# Shaping a nanobody's interface with a Vibrio exonuclease domain-containing protein

The target was an exonuclease domain-containing protein from Vibrio: MSNKDNYLVIDLEMTCEETTPKGYVPEIIQIGIVELNAQGSLVSEKMLFVKPTINQVSAFCTKLTGVTPKQVKSASPLVMVMNTLVKYGIKNKKLVFWGVDNLQFQNECELKGIDVPISTSIINLSLVHSALMGTNQKIKLNDALKQWGITPEGKAHDALVDAKNTAKLFTKLIGVANNINKQQGE

The starting nanobody, numbered sequentially along its chain, was: EVQLVESGGGLVQPGGSLRLSCAASGFTSRHSVMSWVRQAPGKGLEWVSYINIRNGNINYADSVKGRFTISRDNSKNTLYLQMNSLRAEDTASYYCARISNYNPDDNVWGQGTLVTVSS

Computed backbone of the complex, before any changes:
């Protein structure tokens, strides 16, 4: 049973090159997903590798993202992974990203002839955080976590690790709102 | 209603070849992906190859690239998998699937055909 009030906190890792050729098409190679209920409590964690069909996973890409050619060797291509994401509720649940990774889904699916729509209920948590802090400067997720007293877990640029850390920040913000409501009721 | 029926499996020696067929009855949308998926004994499902009906794109798993060829015959509504240079690790039940580009609830699976690669 899909709960439309739940959140999917999502992070992506993509193919990349040290020197980006003209016309380069980044491809999703890892997806991290943390599901939270409407109250911000953990429901599930998922990690999927995705086999790129245009690019190879280069040594540079592995150094930056931690994703190896071996990890994607037997993985499913994006069209089949998107089917799995639909089962997780990506069409109907509320989506949370640190930034605009939702655009990578749109761009890559259009290129590859994949018609799976994602939910229009999308939170760019980076933008929400900037608005709360009164700044227009982009800041890295780990720096935002430190501002809120949260110790990042694991290594950055692992999609599940980054999704879990994004979820910690999002849950912290929900907790602040709950404290405001308690103070008003007191 | 779309039904998919696989055939062409059997016992073959290493280095041999087989041609699998998947006959579709009913309507096959041009907005679908046709795929071969296999399951080795006691293992999970492994994607083998697909063809995107809409744009003609073909892709293979690394384990079969260069040895297997996916194709289709639109006039017979039939999908094929030509398997060459077969190895023991190719032993599996092979399933034909229509994978919806849009919704997995619209996916259709065949019953499977067994391929055994053994001396």

Every structure and binding outcome here was computed, and none was measured.

## CDR2 and CDR3 side chains

Per the model, binding after Arg54Thr/Pro104His moved sharply downward relative to the starting design. In the nanobody's CDR2, Arg54 had formed a salt bridge with target Asp115 and a hydrogen bond to the backbone of target Gly113. In CDR3, Pro104 had rested against the target helix at Asn83, Val86 and Lys87. The mutant could not be placed reliably on the target, and either the lost charge or the replaced proline could have been responsible. The starting design remained the template, the best design so far and the basis for the next mutant.

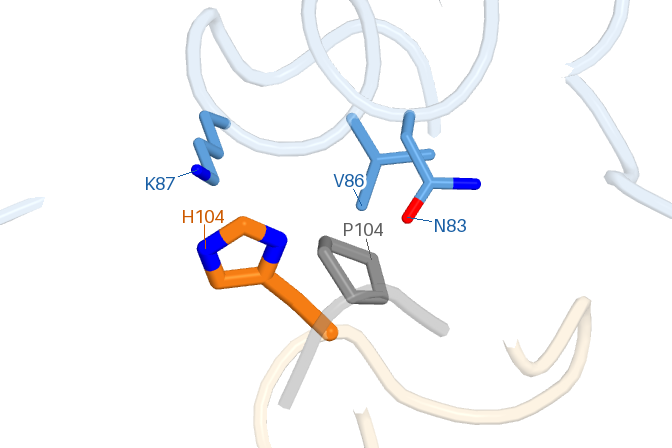
Pro104His is overlaid on the template's pose, with the old side chain in gray, the new one in orange, and target Asn83, Val86 and Lys87 in blue. Each close-up shows one of several predicted models, with close polar atoms joined by dashes; the text goes by what most predictions agree on, which may be fewer bonds.

Ile99Leu gave a far worse predicted binder. Ile99 in CDR3 had only grazed target Asn83, yet moving its branch point by one carbon left the nanobody without a dependable pose. So light a contact did not explain so large a loss.

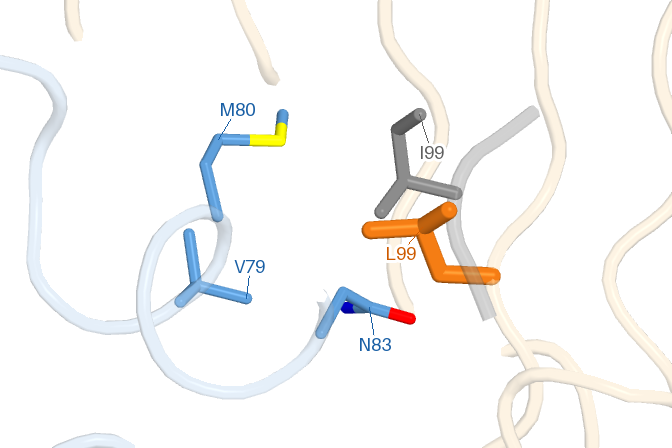
Ile99Leu is shown beside target Val79, Met80 and Asn83.

Asn101Met/Asn107Tyr seemed, in the prediction, to hurt binding badly. The nanobody's Asn101 had made a backbone-to-backbone hydrogen bond with target Val116, and its Asn107 had hydrogen-bonded to target Asn83. No convincing complex emerged. Both changes put bulk where a small amide had been, but their effects could not be separated.

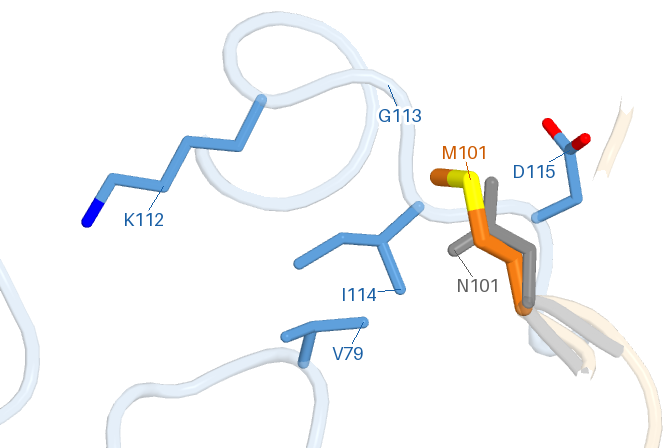
Asn101Met is overlaid on the template's pose near target Val79 and Lys112 through Asp115.

The computed verdict on Ile99Leu/Ser100Asp was an improvement, and this mutant became the template. Leu99 now lay against target Met80 and Asn83, and the nanobody's Ser35 also met Met80. Asp100 kept the backbone hydrogen bond that serine had made to target Asn83. Since Ile99Leu alone had fared poorly, Asp100 made the difference in that background, although it was never tried by itself. It gained no contact, so it may have acted by steadying a loop shape that suited leucine.

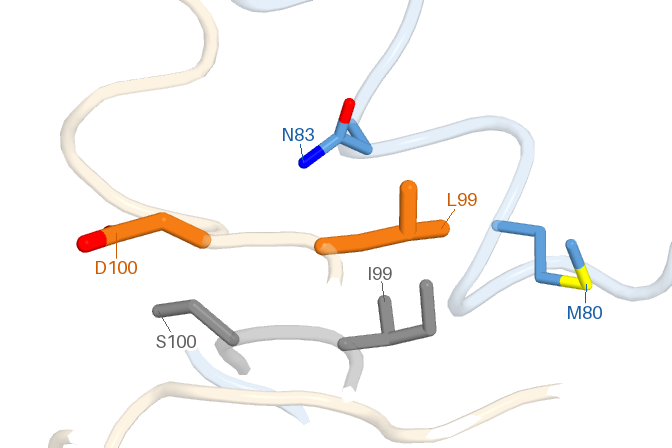
Ile99Leu/Ser100Asp is shown with target Met80 and Asn83.

## Facing the target helix from Val79 to Lys87

Binding was modelled for Asn107Ser, which hurt it. Ser107 still hydrogen-bonded to target Asn83, but the contact between the nanobody's Ser35 and target Met80 disappeared. The shorter side chain may have needed a small shift of the interface to reach the same partner, so keeping a hydrogen bond did not guarantee keeping the fit.

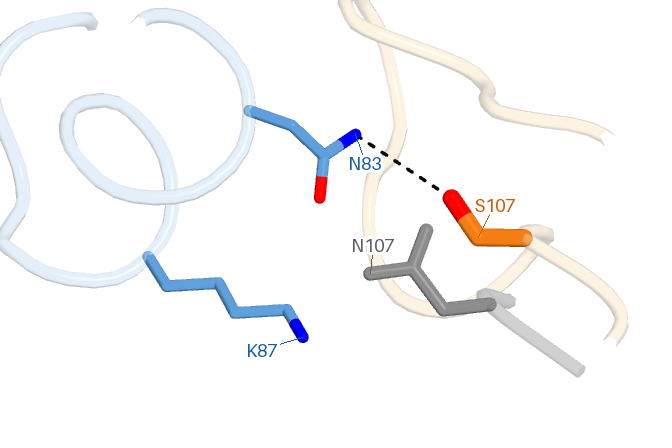
Asn107Ser is shown with target Asn83 and Lys87.

Under Ser35Tyr/Leu99Trp, predicted binding was far worse. Both nanobody positions had touched target Met80, and Leu99 had also reached target Asn83. With large aromatic rings at both, the model found no trustworthy arrangement. Crowding around the methionine was a plausible cause, though neither change was tested separately.

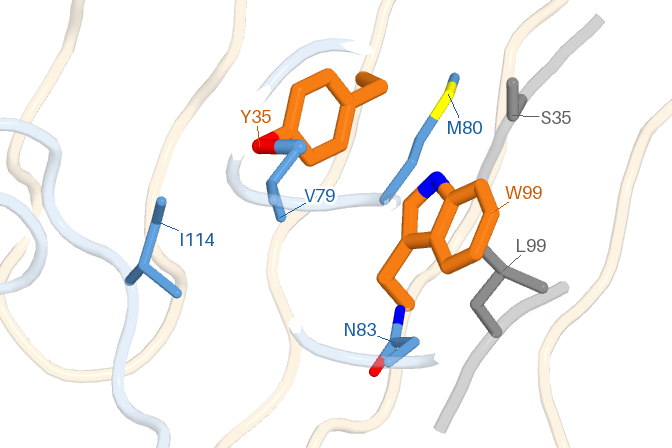
Ser35Tyr/Leu99Trp is shown with target Val79, Met80, Asn83 and Ile114.

After Tyr50Arg, modelled binding fell far below that of the template. Tyr50 in CDR2 had covered target Pro77 and Val79, whereas the mutant had no well-defined pose. These nonpolar side chains probably suited a flat ring much better than a flexible, charged group that is costly to remove from water.

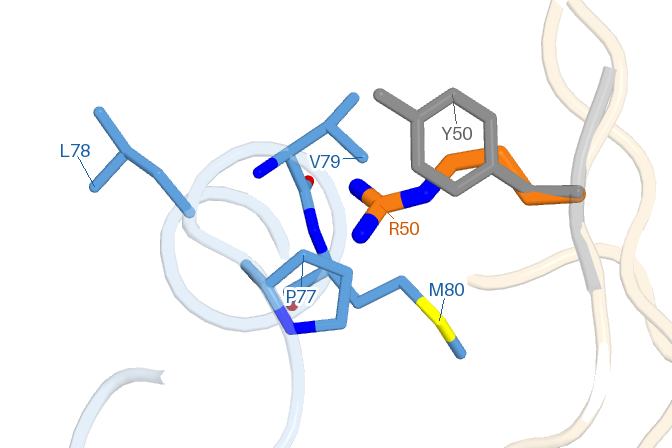
Tyr50Arg is overlaid on the template's pose beside target Pro77, Leu78, Val79 and Met80.

Asp100Leu made a much worse binder in the prediction. Asp100 had bonded to target Asn83 through its backbone, which leucine could in principle also do, yet the mutant's placement was uncertain. The contacts did not account for this. Serine and aspartate are both small and polar, so the loop may have needed that character to hold its shape.

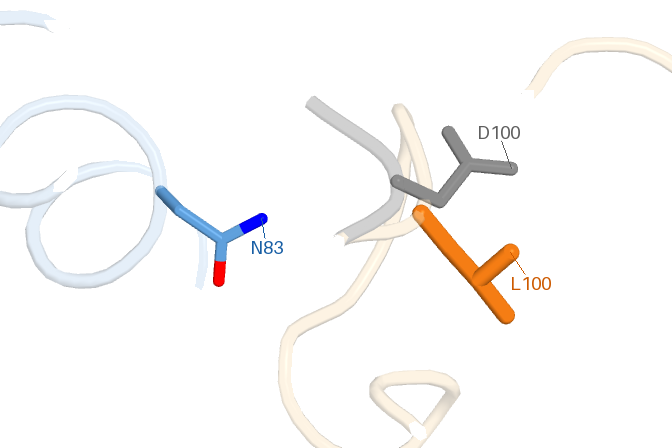
Asp100Leu is overlaid on the template's pose next to target Asn83.

Asn107Leu appeared to damage computed binding severely. Leucine is close to asparagine in size, but its side chain cannot make the hydrogen bond to target Asn83, and no reliable complex was obtained. Serine had kept that bond and cost less, which suggested that polarity mattered here.

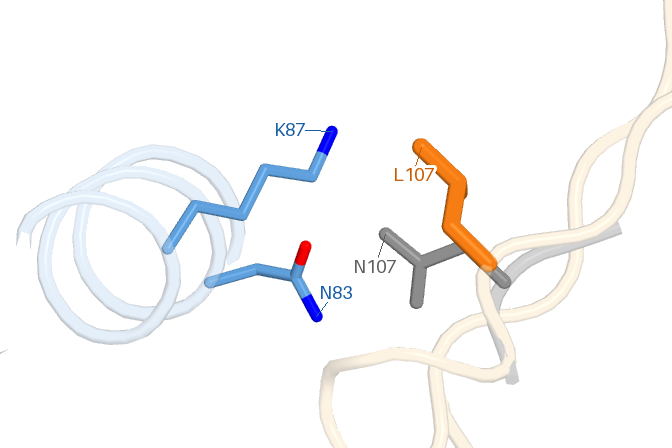
Asn107Leu is overlaid on the template's pose near target Asn83 and Lys87.

Asn107Tyr, now on its own, amounted to a large predicted setback. The template's hydrogen bond to target Asn83 gave way to a complex too uncertain to interpret. Tyrosine can form hydrogen bonds, but its hydroxyl sits beyond a rigid ring, probably too far out to substitute for the amide.

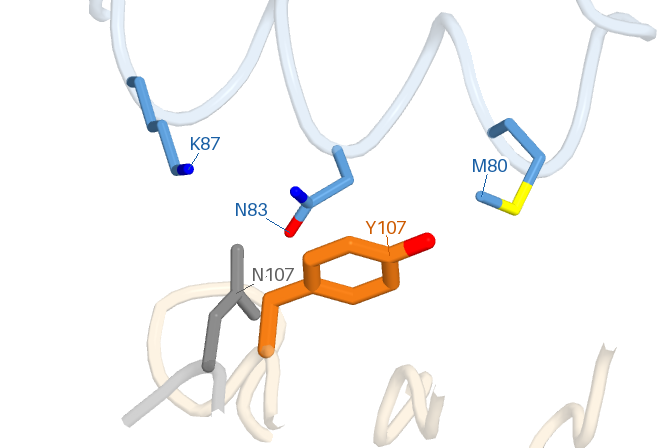
Asn107Tyr is shown with target Met80, Asn83 and Lys87.

Binding was computed for Pro104His alone, which hurt it greatly. Proline had nestled against target Asn83, Val86 and Lys87, and the histidine mutant found no settled position. Proline both restrains a loop and offers a compact nonpolar surface, and either property could have mattered. This change might have sufficed to sink the first mutant, leaving the effect of Arg54Thr unknown.

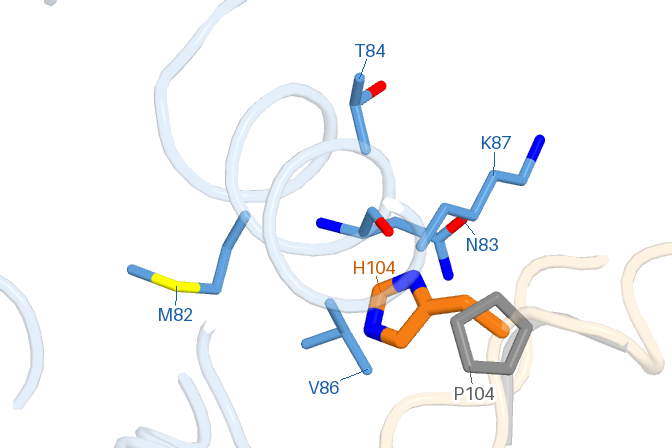
Pro104His is overlaid on the template's pose along the target helix, including Asn83, Val86 and Lys87.

## Around target Lys112, Gly113 and Val79

Under Asn57Tyr, predicted binding was better, and the change joined the template. Asn57 in CDR2 had only brushed target Lys112, but the tyrosine lay against both Lys112 and Gly113, where a helix gives way to a loop. A lysine's hydrocarbon stem and a glycine's exposed backbone can offer a good surface for a ring, which likely contributed.

The interface also shifted elsewhere. Framework Trp47 gained contact with target Lys51 and Thr53, and the nanobody's Tyr50 hydrogen-bonded to the backbone of target Lys112. The nanobody gave up the His31 hydrogen bond to target Asp115, the Ser35 contact with target Met80 and the Asp62 salt bridge to target Lys51, so none of these appeared essential.

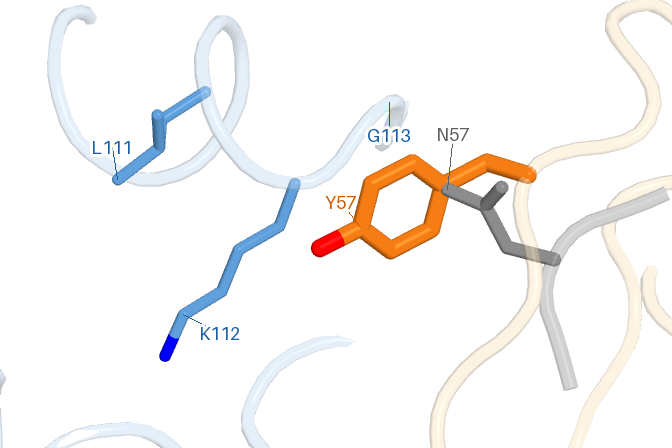
Asn57Tyr is shown with target Leu111, Lys112 and Gly113.

Per the model, Val33Gly sent binding steeply downward. Val33 in CDR1 had sat against target Val79, while glycine made no lasting contact. The nanobody's Tyr50 switched its hydrogen bond from the backbone of target Lys112 to that of Gly113, and its Trp47 lost touch with target Lys51. Removing the side chain probably left a hydrophobic gap and may also have loosened the backbone.

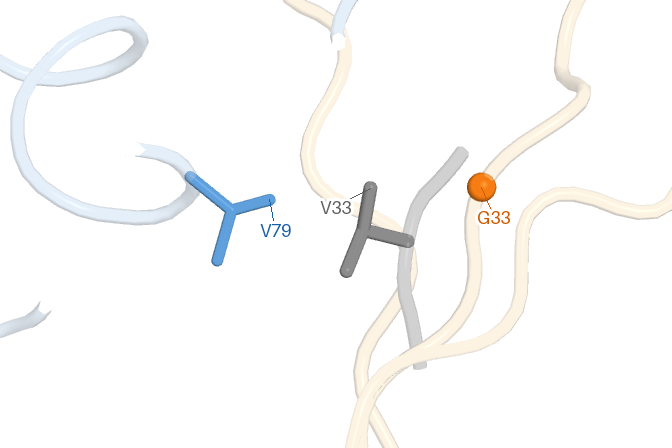
Val33Gly is shown opposite target Val79.

Tyr50Met yielded a far worse predicted binder. In this template Tyr50 had both contacted target Val79 and hydrogen-bonded to the backbone of target Lys112, and the mutant could not be positioned with confidence. Methionine is nonpolar but has neither ring nor hydroxyl. Together with the arginine result, this suggested a need for tyrosine's shape as well as its hydrophobic surface.

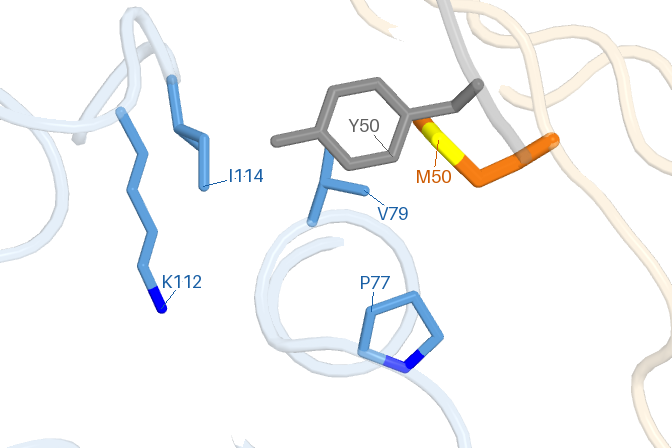
Tyr50Met is shown with target Pro77, Val79, Lys112 and Ile114.

Asn52Ile seemed to help binding in the model and was carried into the template. Asn52 in CDR2 had hydrogen-bonded to the backbone of target Gly113, whereas isoleucine made only glancing contacts with target Val79, Lys112, Gly113 and Ile114. Elsewhere on the nanobody, His31 regained its hydrogen bond to target Asp115, Asn101 gained one to target Asn83, and Tyr50 lost its bond to target Lys112. The gain may have come from a better match to these partly nonpolar surroundings, or from the neighbors resettling.

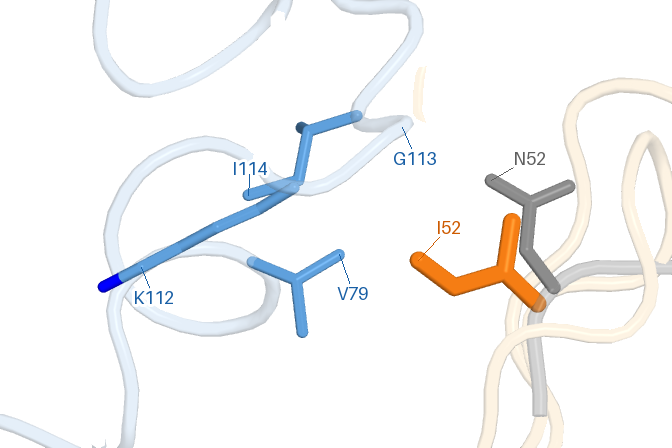
Asn52Ile is shown among target Val79, Lys112, Gly113 and Ile114.

The predicted result for Tyr57Lys/Leu99Ala was a large setback. Lys57 merely skimmed target Leu111, Lys112 and Gly113, in place of the tyrosine's close fit. Ala99 lost target Met80 and scarcely reached Asn83. Two patches of contact thinned at once, so neither change could be blamed alone.

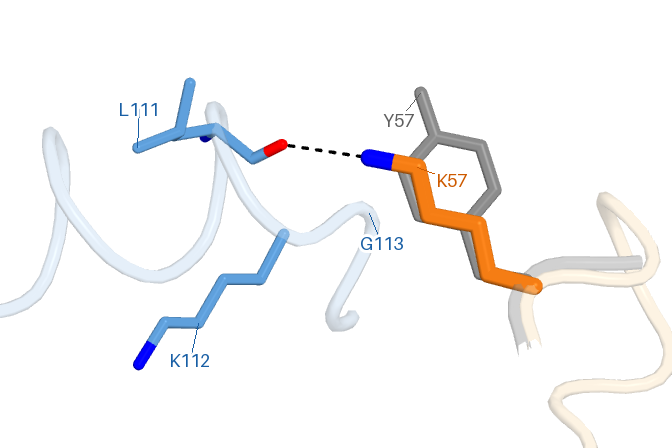
Tyr57Lys is shown with target Leu111, Lys112 and Gly113.

## The whole interface

The best design carried Asn52Ile/Asn57Tyr/Ile99Leu/Ser100Asp. It was predicted to bind far better than the start, and its interface was modelled with confidence.

Its sequence was: EVQLVESGGGLVQPGGSLRLSCAASGFTSRHSVMSWVRQAPGKGLEWVSYIIIRNGYINYADSVKGRFTISRDNSKNTLYLQMNSLRAEDTASYYCARLDNYNPDDNVWGQGTLVTVSS

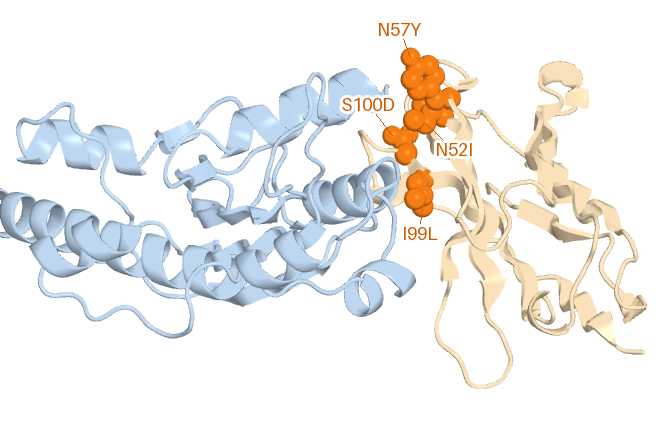
The final complex is shown with the target in pale blue, the nanobody in pale orange, and the side chains that differ from the start as orange spheres.

Around target Pro77, Val79 and Met80, the predictions favored close nonpolar cover, supplied by the nanobody's Val33, Trp47, Tyr50 and Leu99. Leucine at 99 was favored only alongside Asp100. Further along the helix, target Asn83 was a hub for hydrogen bonds from CDR3, made by Asn101, Asn107 and the backbone of Asp100, with the compact Pro104 lying beside it.

Along target Lys112 to Pro117, the predictions favored an aromatic ring at nanobody position 57 and isoleucine over asparagine at 52. The best design also surrounded target Asp115 with its own His31, Arg54 and Tyr102, although their individual worth was not tested.

The predictions disfavored stripping the side chain from nanobody position 33, trading Tyr50 for a flexible chain, putting leucine at 100 or histidine at 104, and enlarging 35 and 99 together. At 107 they preferred asparagine to every alternative tried, and penalized nonpolar or bulky replacements most.